Q: Which surface does this nanobody cover on its target, a bacterial helix-hairpin-helix DNA-binding motif class 1 domain-containing protein?
Target: MKDEDEAYADAKGRTRWPGNEDLADKLKALGDYLIIGGYDESHAARYNQLAYRISRHPEPVRELHRDKRLREIDGVGDTIADIIGELIESGTCAKWKNWAENTPETVLEMRTIPGLGVKTIRALYREHGIDCLAALREALADGRLDGVKGLGPKTREAIRAAPRSQGAPPPDA
Starting nanobody: QVQLVETGGGLVQPGGSLRLSCTASGFTFLINDMTWYRQAPGKQRELVAVINFSRNKTNYTDSVRGRFTISRDNTKNMVYLQMNSLKPEDTAVYYCNVFFLSSWGQGTQVTVSS

Co-folded model of the target and the binder:
Amino acid sequence: MKDEDEAYADAKGRTRWPGNEDLADKLKALGDYLIIGGYDESHAARYNQLAYRISRHPEPVRELHRDKRLREIDGVGDTIADIIGELIESGTCAKWKNWAENTPETVLEMRTIPGLGVKTIRALYREHGIDCLAALREALADGRLDGVKGLGPKTREAIRAAPRSQGAPPPDA
Amino acid sequence: QVQLVETGGGLVQPGGSLRLSCTASGFTFLINDMTWYRQAPGKQRELVAVINFSRNKTNYTDSVRGRFTISRDNTKNMVYLQMNSLKPEDTAVYYCNVFFLSSWGQGTQVTVSS
């Protein structure tokens, strides 16, 4: 296991940085959050492309930010540089909420369900008012999700089985 | 402002168990991966465990794999470390953190001694 500032070599011998991969995950989460909140999907898709480039960047992006060199990354202008900087320095992003019309951040809980795609989560939120994992479970149990597209039998079982916590729960002593 | 409060440490015999808790605030919990670090006297702080939010995956340093379990409660903004089969080598101050941030709480002392 590698710390965020500890480089490693991938299967093809290319240098990778865990901190870049972590930042890429955050940018992908922002893109998904924006889609769920009704932001334009073609604009939100740019965060997926950016996440891919950042995860594979040969230098640690934290150092690019420190040295004011973030714009060297293809697709990073002033706005995205500010977002990346805020994520690196504070673990949050103010533009996040504004662009998604103050969508509750709890919608991101539903991203943990295997087989539940971002467009289905958007429909659950915008068409059915489901804004968190607990509400999703309740709606499934109440039959309110009968006929919702994107919820096949495997996905429905994943929703029922989803643990209340991520990771293995501690065993009783 | 990021705040991390670790609790649950204590004195335990070899082979025993402890559960550490961390209350986290001041950042967007549901996009951030959470970690446990430890620092033994005279040693550098080392990464012990990580739990990814988005990938829903955990990873551990080799010396604790199979004995420690990291988990998170995303509705309470809490992170846990279940430590089983404890060894004297696990004696350290344990810190919760966000994967790439350098803001540290006071930690919680774990002492494994006969």

A: It covers several helices and nearby loops, including an acidic patch around the target's Asp3, Glu4 and Asp22 and a greasier one around its Ala29, Trp96 and Leu108. Numbering is sequential along each chain, not an antibody scheme. All structures and binding effects here are computed judgments of a modelled interface, not measurements.

Q: The first trial makes N52L, F53I and F99Q. The binder's Asn52 grazes target Gln166, Phe53 contacts target Leu108, Thr112 and Gln166, and Phe99 lies against the acidic patch. What happens?

A: The variant is predicted to bind far worse. No reliable pose emerges, and no single mutation can be blamed.

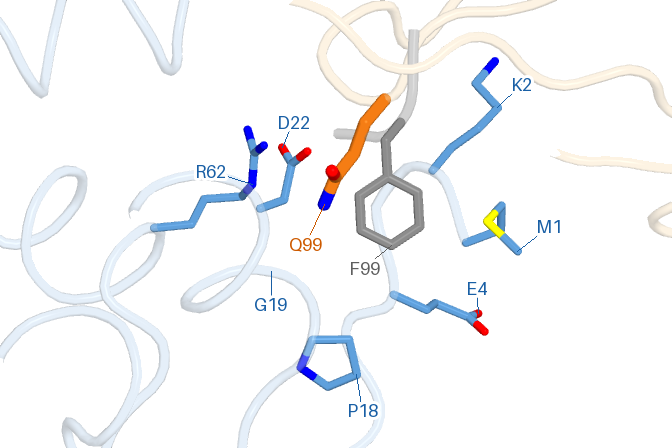
F99Q near target Glu4, Pro18 and Asp22, with the old side chain gray, the new one orange and target residues blue. The close-ups each come from a single predicted structure, whose polar contacts are dashed; the text counts only contacts that most of the models share.

Q: What about F27H with F53T? In CDR1, Phe27 rests on target Gly91.

A: This pair is also predicted to bind far worse, with no dependable placement. Trading two aromatic rings for more polar groups may cost nonpolar contact.

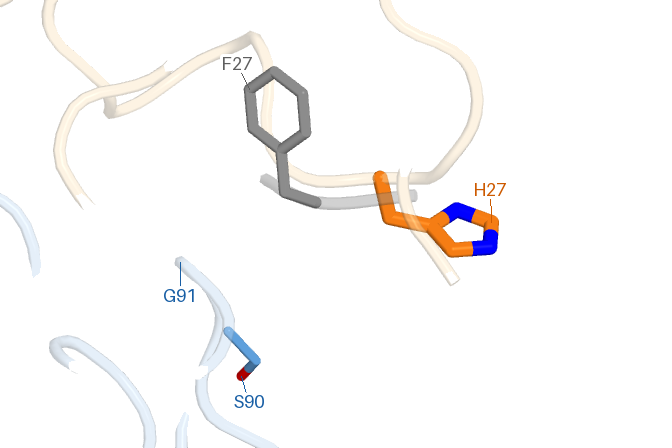
F27H, overlaid on the earlier pose, beside target Ser90 and Gly91.

Q: And S54P? In CDR2, Ser54 hydrogen-bonds to target Arg111.

A: It is predicted to bind worse. Proline lies against target Asp25, the pose shifts, and framework Tyr37 loses target Asp3. Giving up the serine's hydrogen bond may contribute.

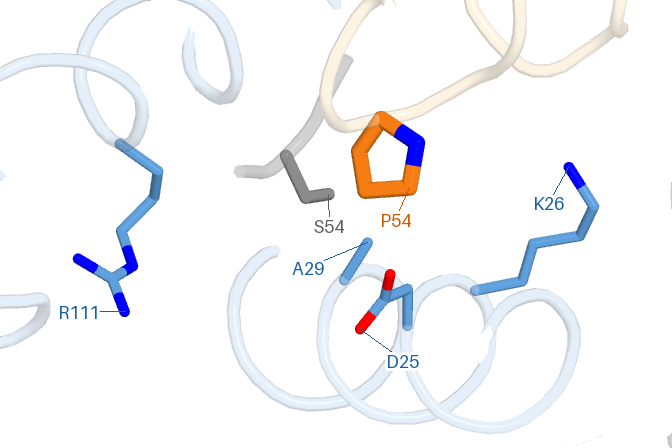
S54P with target Asp25, Ala29 and Arg111.

Q: Next come F27W, T28P and F53I. Thr28 hydrogen-bonds to target Thr92 and, backbone to backbone, to Gly91.

A: Predicted binding is far worse, and the pose is uncertain. Proline lacks a backbone NH and could disrupt the pairing with target Gly91, but it is not tested alone.

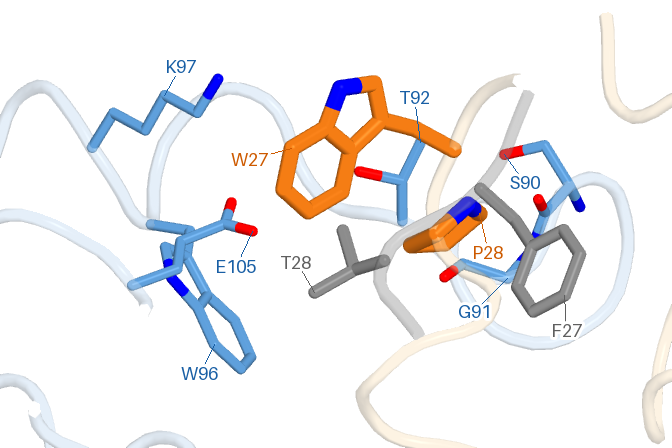
T28P and F27W, overlaid on the earlier pose, near target Gly91, Thr92 and Trp96.

Q: How do F27A, I31F and F53L fare? In CDR1, Ile31 nestles against target Ala29 and Trp96.

A: They are predicted to bind far worse. All three stay nonpolar, so shape may matter, though there is no trustworthy pose to check.

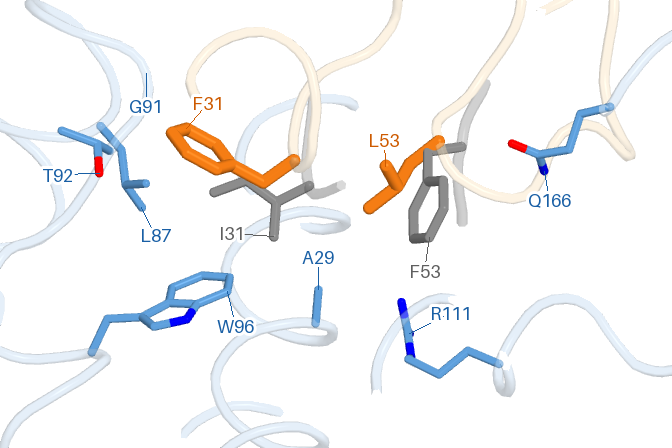
I31F and F53L, overlaid on the earlier pose, near target Ala29, Trp96 and Gln166.

Q: What of F27Q, T28S and S54T, at the positions touching target Gly91, Thr92 and Arg111?

A: Again the variant is predicted to bind far worse and cannot be placed reliably. Losing the Phe27 ring is the biggest chemical change, but its share is unknown.

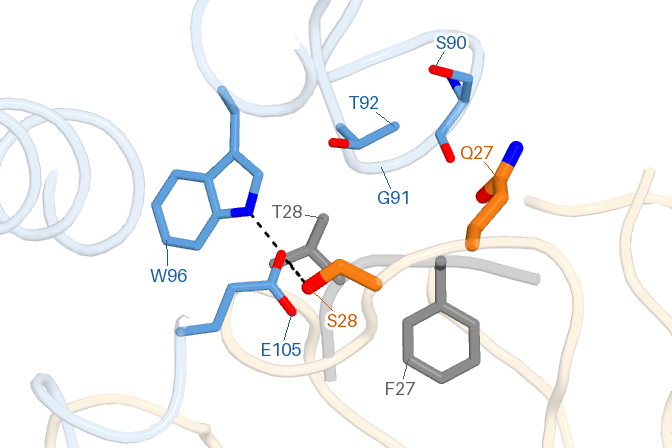
T28S and F27Q near target Gly91, Thr92 and Trp96.

Q: Suppose I31R alone replaces the isoleucine beside target Ala29 and Trp96?

A: That one mutation is predicted to bind far worse, leaving no credible pose. A long, charged side chain probably suits this hydrophobic spot poorly.

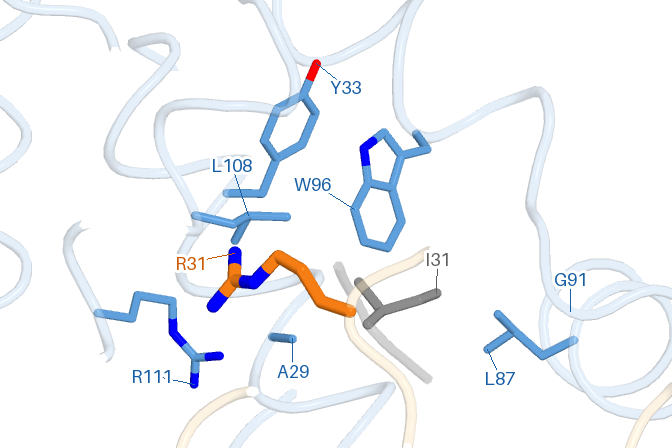
I31R, overlaid on the earlier pose, among target Ala29, Trp96 and Leu108.

Q: And I31T with F99H? In CDR3, Phe99 touches target Asp3, Glu4, Pro18 and Asp22.

A: Together they are predicted to bind far worse. Thr31 still reaches target Ala29 and Trp96, while His99 makes no lasting contact. Either a more polar position 31 or the lost CDR3 packing could be responsible.

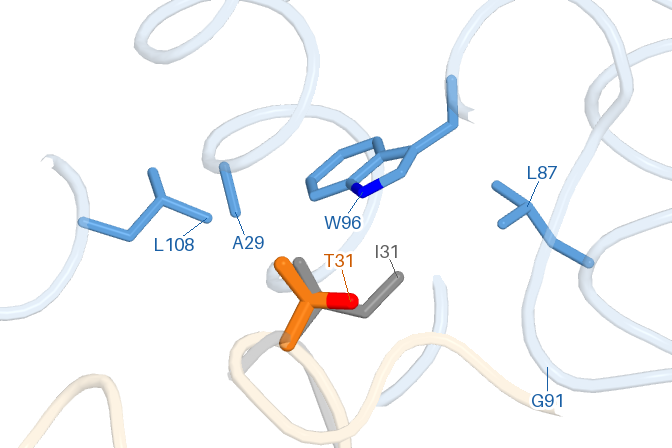
I31T with target Ala29, Trp96 and Leu108.

Q: Now S54P is paired with F99R, changing the contacts with target Arg111 and the acidic patch. The result?

A: This variant is predicted to bind better and becomes the working design. Arg99 lies against target Glu4, Pro54 skims target Thr112, and Phe53 moves onto target Ala29. Since S54P alone scores worse, the arginine appears to drive the gain. Its positive charge plausibly suits the acidic surroundings, although no salt bridge appears.

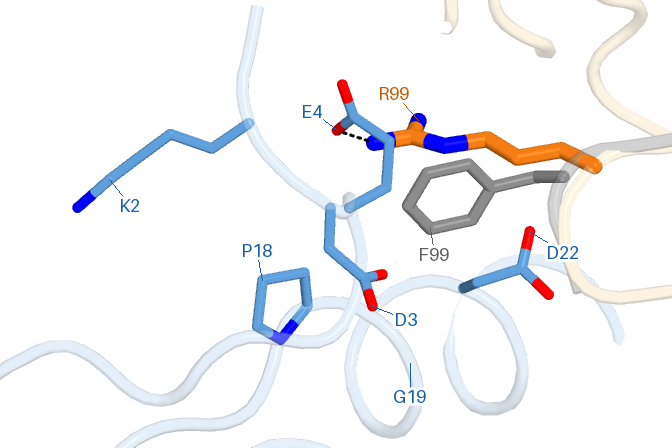
F99R near target Asp3, Glu4 and Asp22.

Q: From there, what about I31Y, I51Y and F100R? Ile31 now touches target Lys26 and Trp96, Ile51 meets target Gln166, and Phe100 spreads over target Glu4, Asp5, Pro18, Gly19, Asp22 and Arg62.

A: The set is predicted to bind worse. Tyr31 hydrogen-bonds to target Arg111, Tyr51 keeps target Gln166, and Arg100 forms salt bridges with target Asp5 and Asp22. These may not repay the loss of the ring's broad packing.

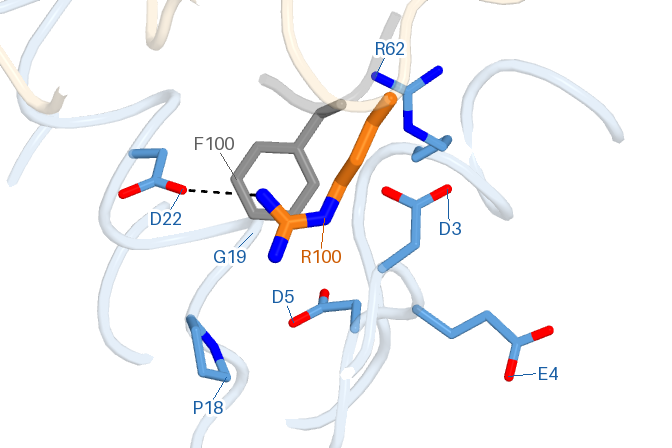
F100R with target Asp5, Pro18, Asp22 and Arg62.

Q: What does F53I do alone, with Phe53 resting on target Ala29?

A: It is predicted to bind better, and the working design keeps it. Ile53 leans on target Thr112. A compact, branched side chain may fit more easily, though the contacts hardly explain the gain. Its earlier losses came with other mutations and before Pro54 and Arg99.

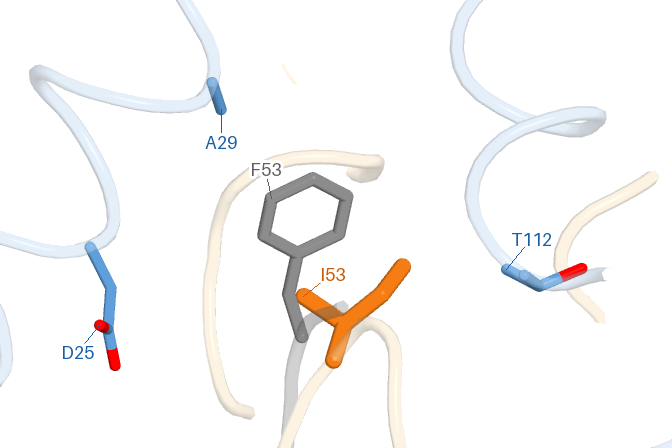
F53I with target Asp25, Ala29 and Thr112.

Q: And F100E, where the ring covers target Pro18, Gly19, Asp22 and Arg62?

A: Here the design is predicted to bind far worse. Glu100 forms a salt bridge with target Arg62 but sits near the negative Asp22, and the pose moves. Repulsion and lost packing probably outweigh the new pairing.

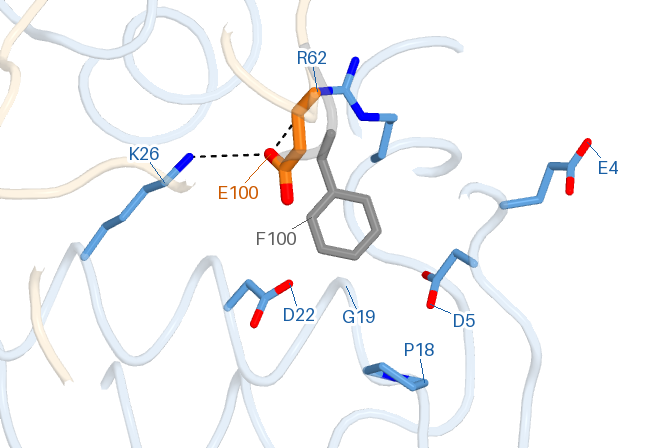
F100E between target Asp22 and Arg62.

Q: Next are T28M, P54Q and F100R. Thr28 now hydrogen-bonds to target Gly91, Thr92 and Glu105, Pro54 touches target Thr112, and Phe100 is unchanged.

A: The combination is predicted to bind far worse. Met28 keeps the backbone bond, Gln54 stays on target Thr112, and Arg100 pairs with target Asp3 and Asp22. Salt bridges again accompany a loss, though the cause is not isolated.

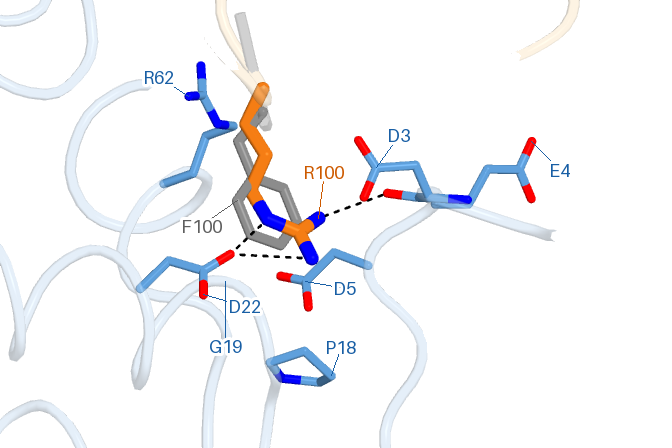
F100R with target Asp3, Gly19 and Asp22.

Q: What about T28R, I51H and F100Y? Thr28 and Phe100 sit as before, and Ile51 now has no consistent partner.

A: This one is predicted to bind worse. Arg28 forms a salt bridge with target Glu105, His51 reaches target Gly167, and Tyr100 keeps much of the ring's footprint but misses target Asp5 and Pro18. The contacts offer no clear explanation.

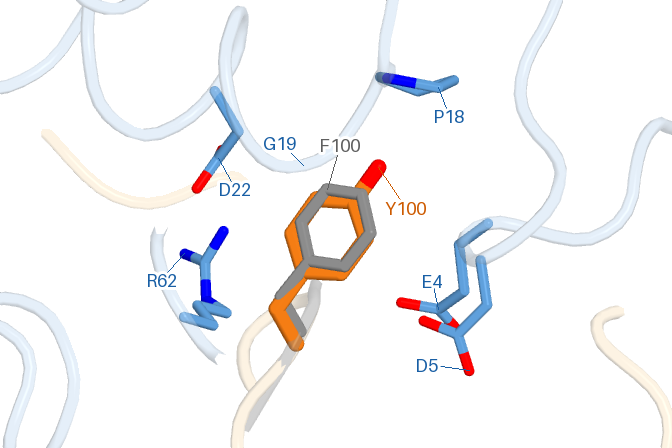
F100Y near target Glu4, Gly19, Asp22 and Arg62.

Q: And I31V, P54S and F100P? Ile31 touches target Lys26 and Ala29, Pro54 meets target Thr112, and Phe100 covers its usual patch.

A: Predicted binding is far worse. Val31 touches target Ala29 and Trp96, Ser54 meets target Asp25, and Pro100 moves to target Ile88 and Gly91. The pose shifts and Thr28 loses its backbone bond to target Gly91, so both CDR1 and CDR3 seem dislodged.

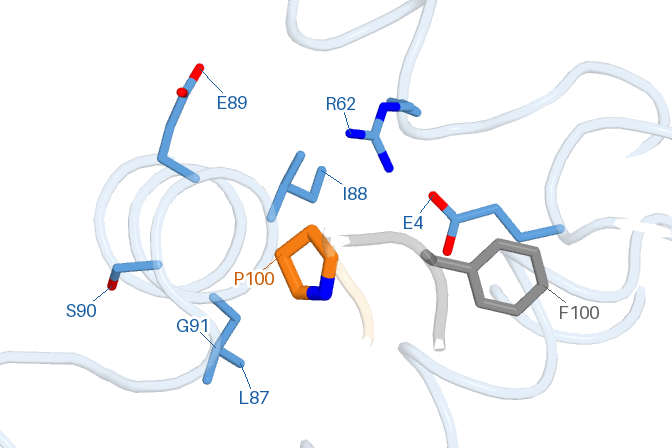
F100P near target Ile88, Ser90 and Gly91.

Q: What does R99E do? Arg99 only brushes target Glu4, Pro18 and Lys26.

A: Reversing the charge is predicted to make it bind far worse. Glu99 pairs with target Lys26 but approaches Asp22, and the binder shifts. Charge seems to matter here even with little direct contact.

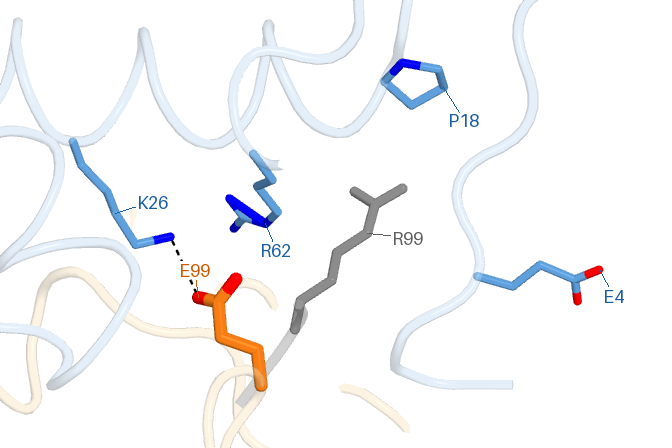
R99E with target Glu4, Pro18 and Lys26.

Q: How about T28A, D33S and K57L? Thr28 bonds to target Gly91, Thr92 and Glu105, Asp33 sits near target Asp22, and Lys57 has no regular partner.

A: The variant is predicted to bind better, and all three enter the working design. Ala28 keeps the backbone bond and settles against target Thr92 and Trp96, Ser33 grazes target Asp22, and Leu57 stays out of contact. Relieving repulsion between the two aspartates is a plausible reason, but no mutation is isolated.

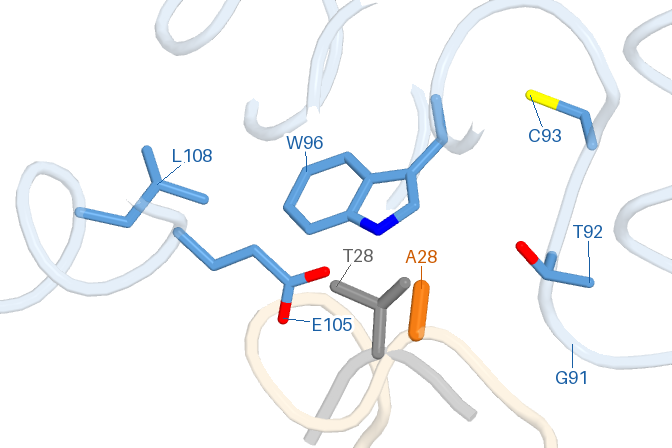
T28A with target Gly91, Thr92 and Trp96.

Q: And G26P? The binder's Gly26 lightly touches target Ser90 and Thr92.

A: It is predicted to bind worse. Pro26 just skims target Ser90, so contacts say little. Proline may restrict a backbone shape that CDR1 needs.

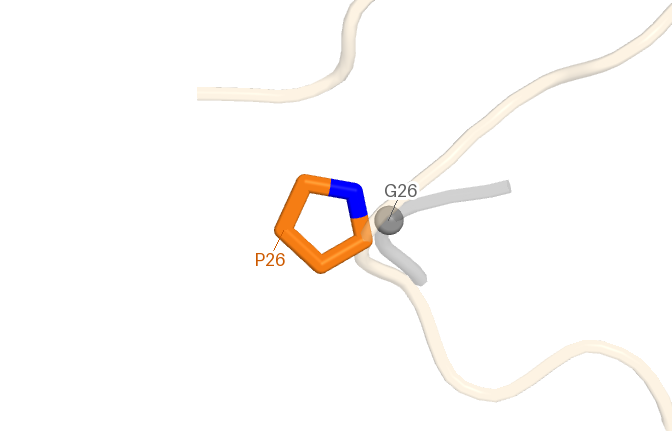
G26P, with no target residue near enough to be drawn.

Q: Which design comes out best?

A: The one carrying T28A, D33S, F53I, S54P, K57L and F99R. It is predicted to bind far better than the start, with a confidently modelled interface.
Final nanobody: QVQLVETGGGLVQPGGSLRLSCTASGFAFLINSMTWYRQAPGKQRELVAVINIPRNLTNYTDSVRGRFTISRDNTKNMVYLQMNSLKPEDTAVYYCNVRFLSSWGQGTQVTVSS

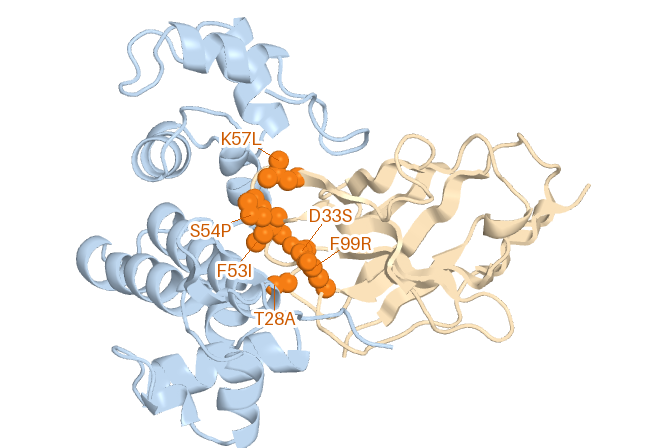
The final complex, with the target pale blue, the binder pale orange and side chains that differ from the start as orange spheres.

Q: What does this target want from a binder?

A: The predictions favor a CDR1 lying along target Gly91, with Phe27 against it and residue 28 bonded to its backbone; alanine suffices there. Nonpolar Leu30 and Ile31 cover target Leu108, Ala29 and Trp96, while Asn32 hydrogen-bonds to target Lys26 and Gly91. In CDR2, compact Ile53 and Pro54 end up against target Asp25, though the proline is favored only alongside Arg99.

At the acidic patch, the predictions favor positive charge at binder position 99, phenylalanine at 100 and, less certainly, a neutral residue at 33, with Tyr37 bonded to target Asp3. They disfavor negative charge near target Asp22, arginine at binder position 31 and proline at 26. Every variant that replaces Phe27 or Phe100 is predicted to bind worse, even those that add salt bridges, although most carry other mutations too.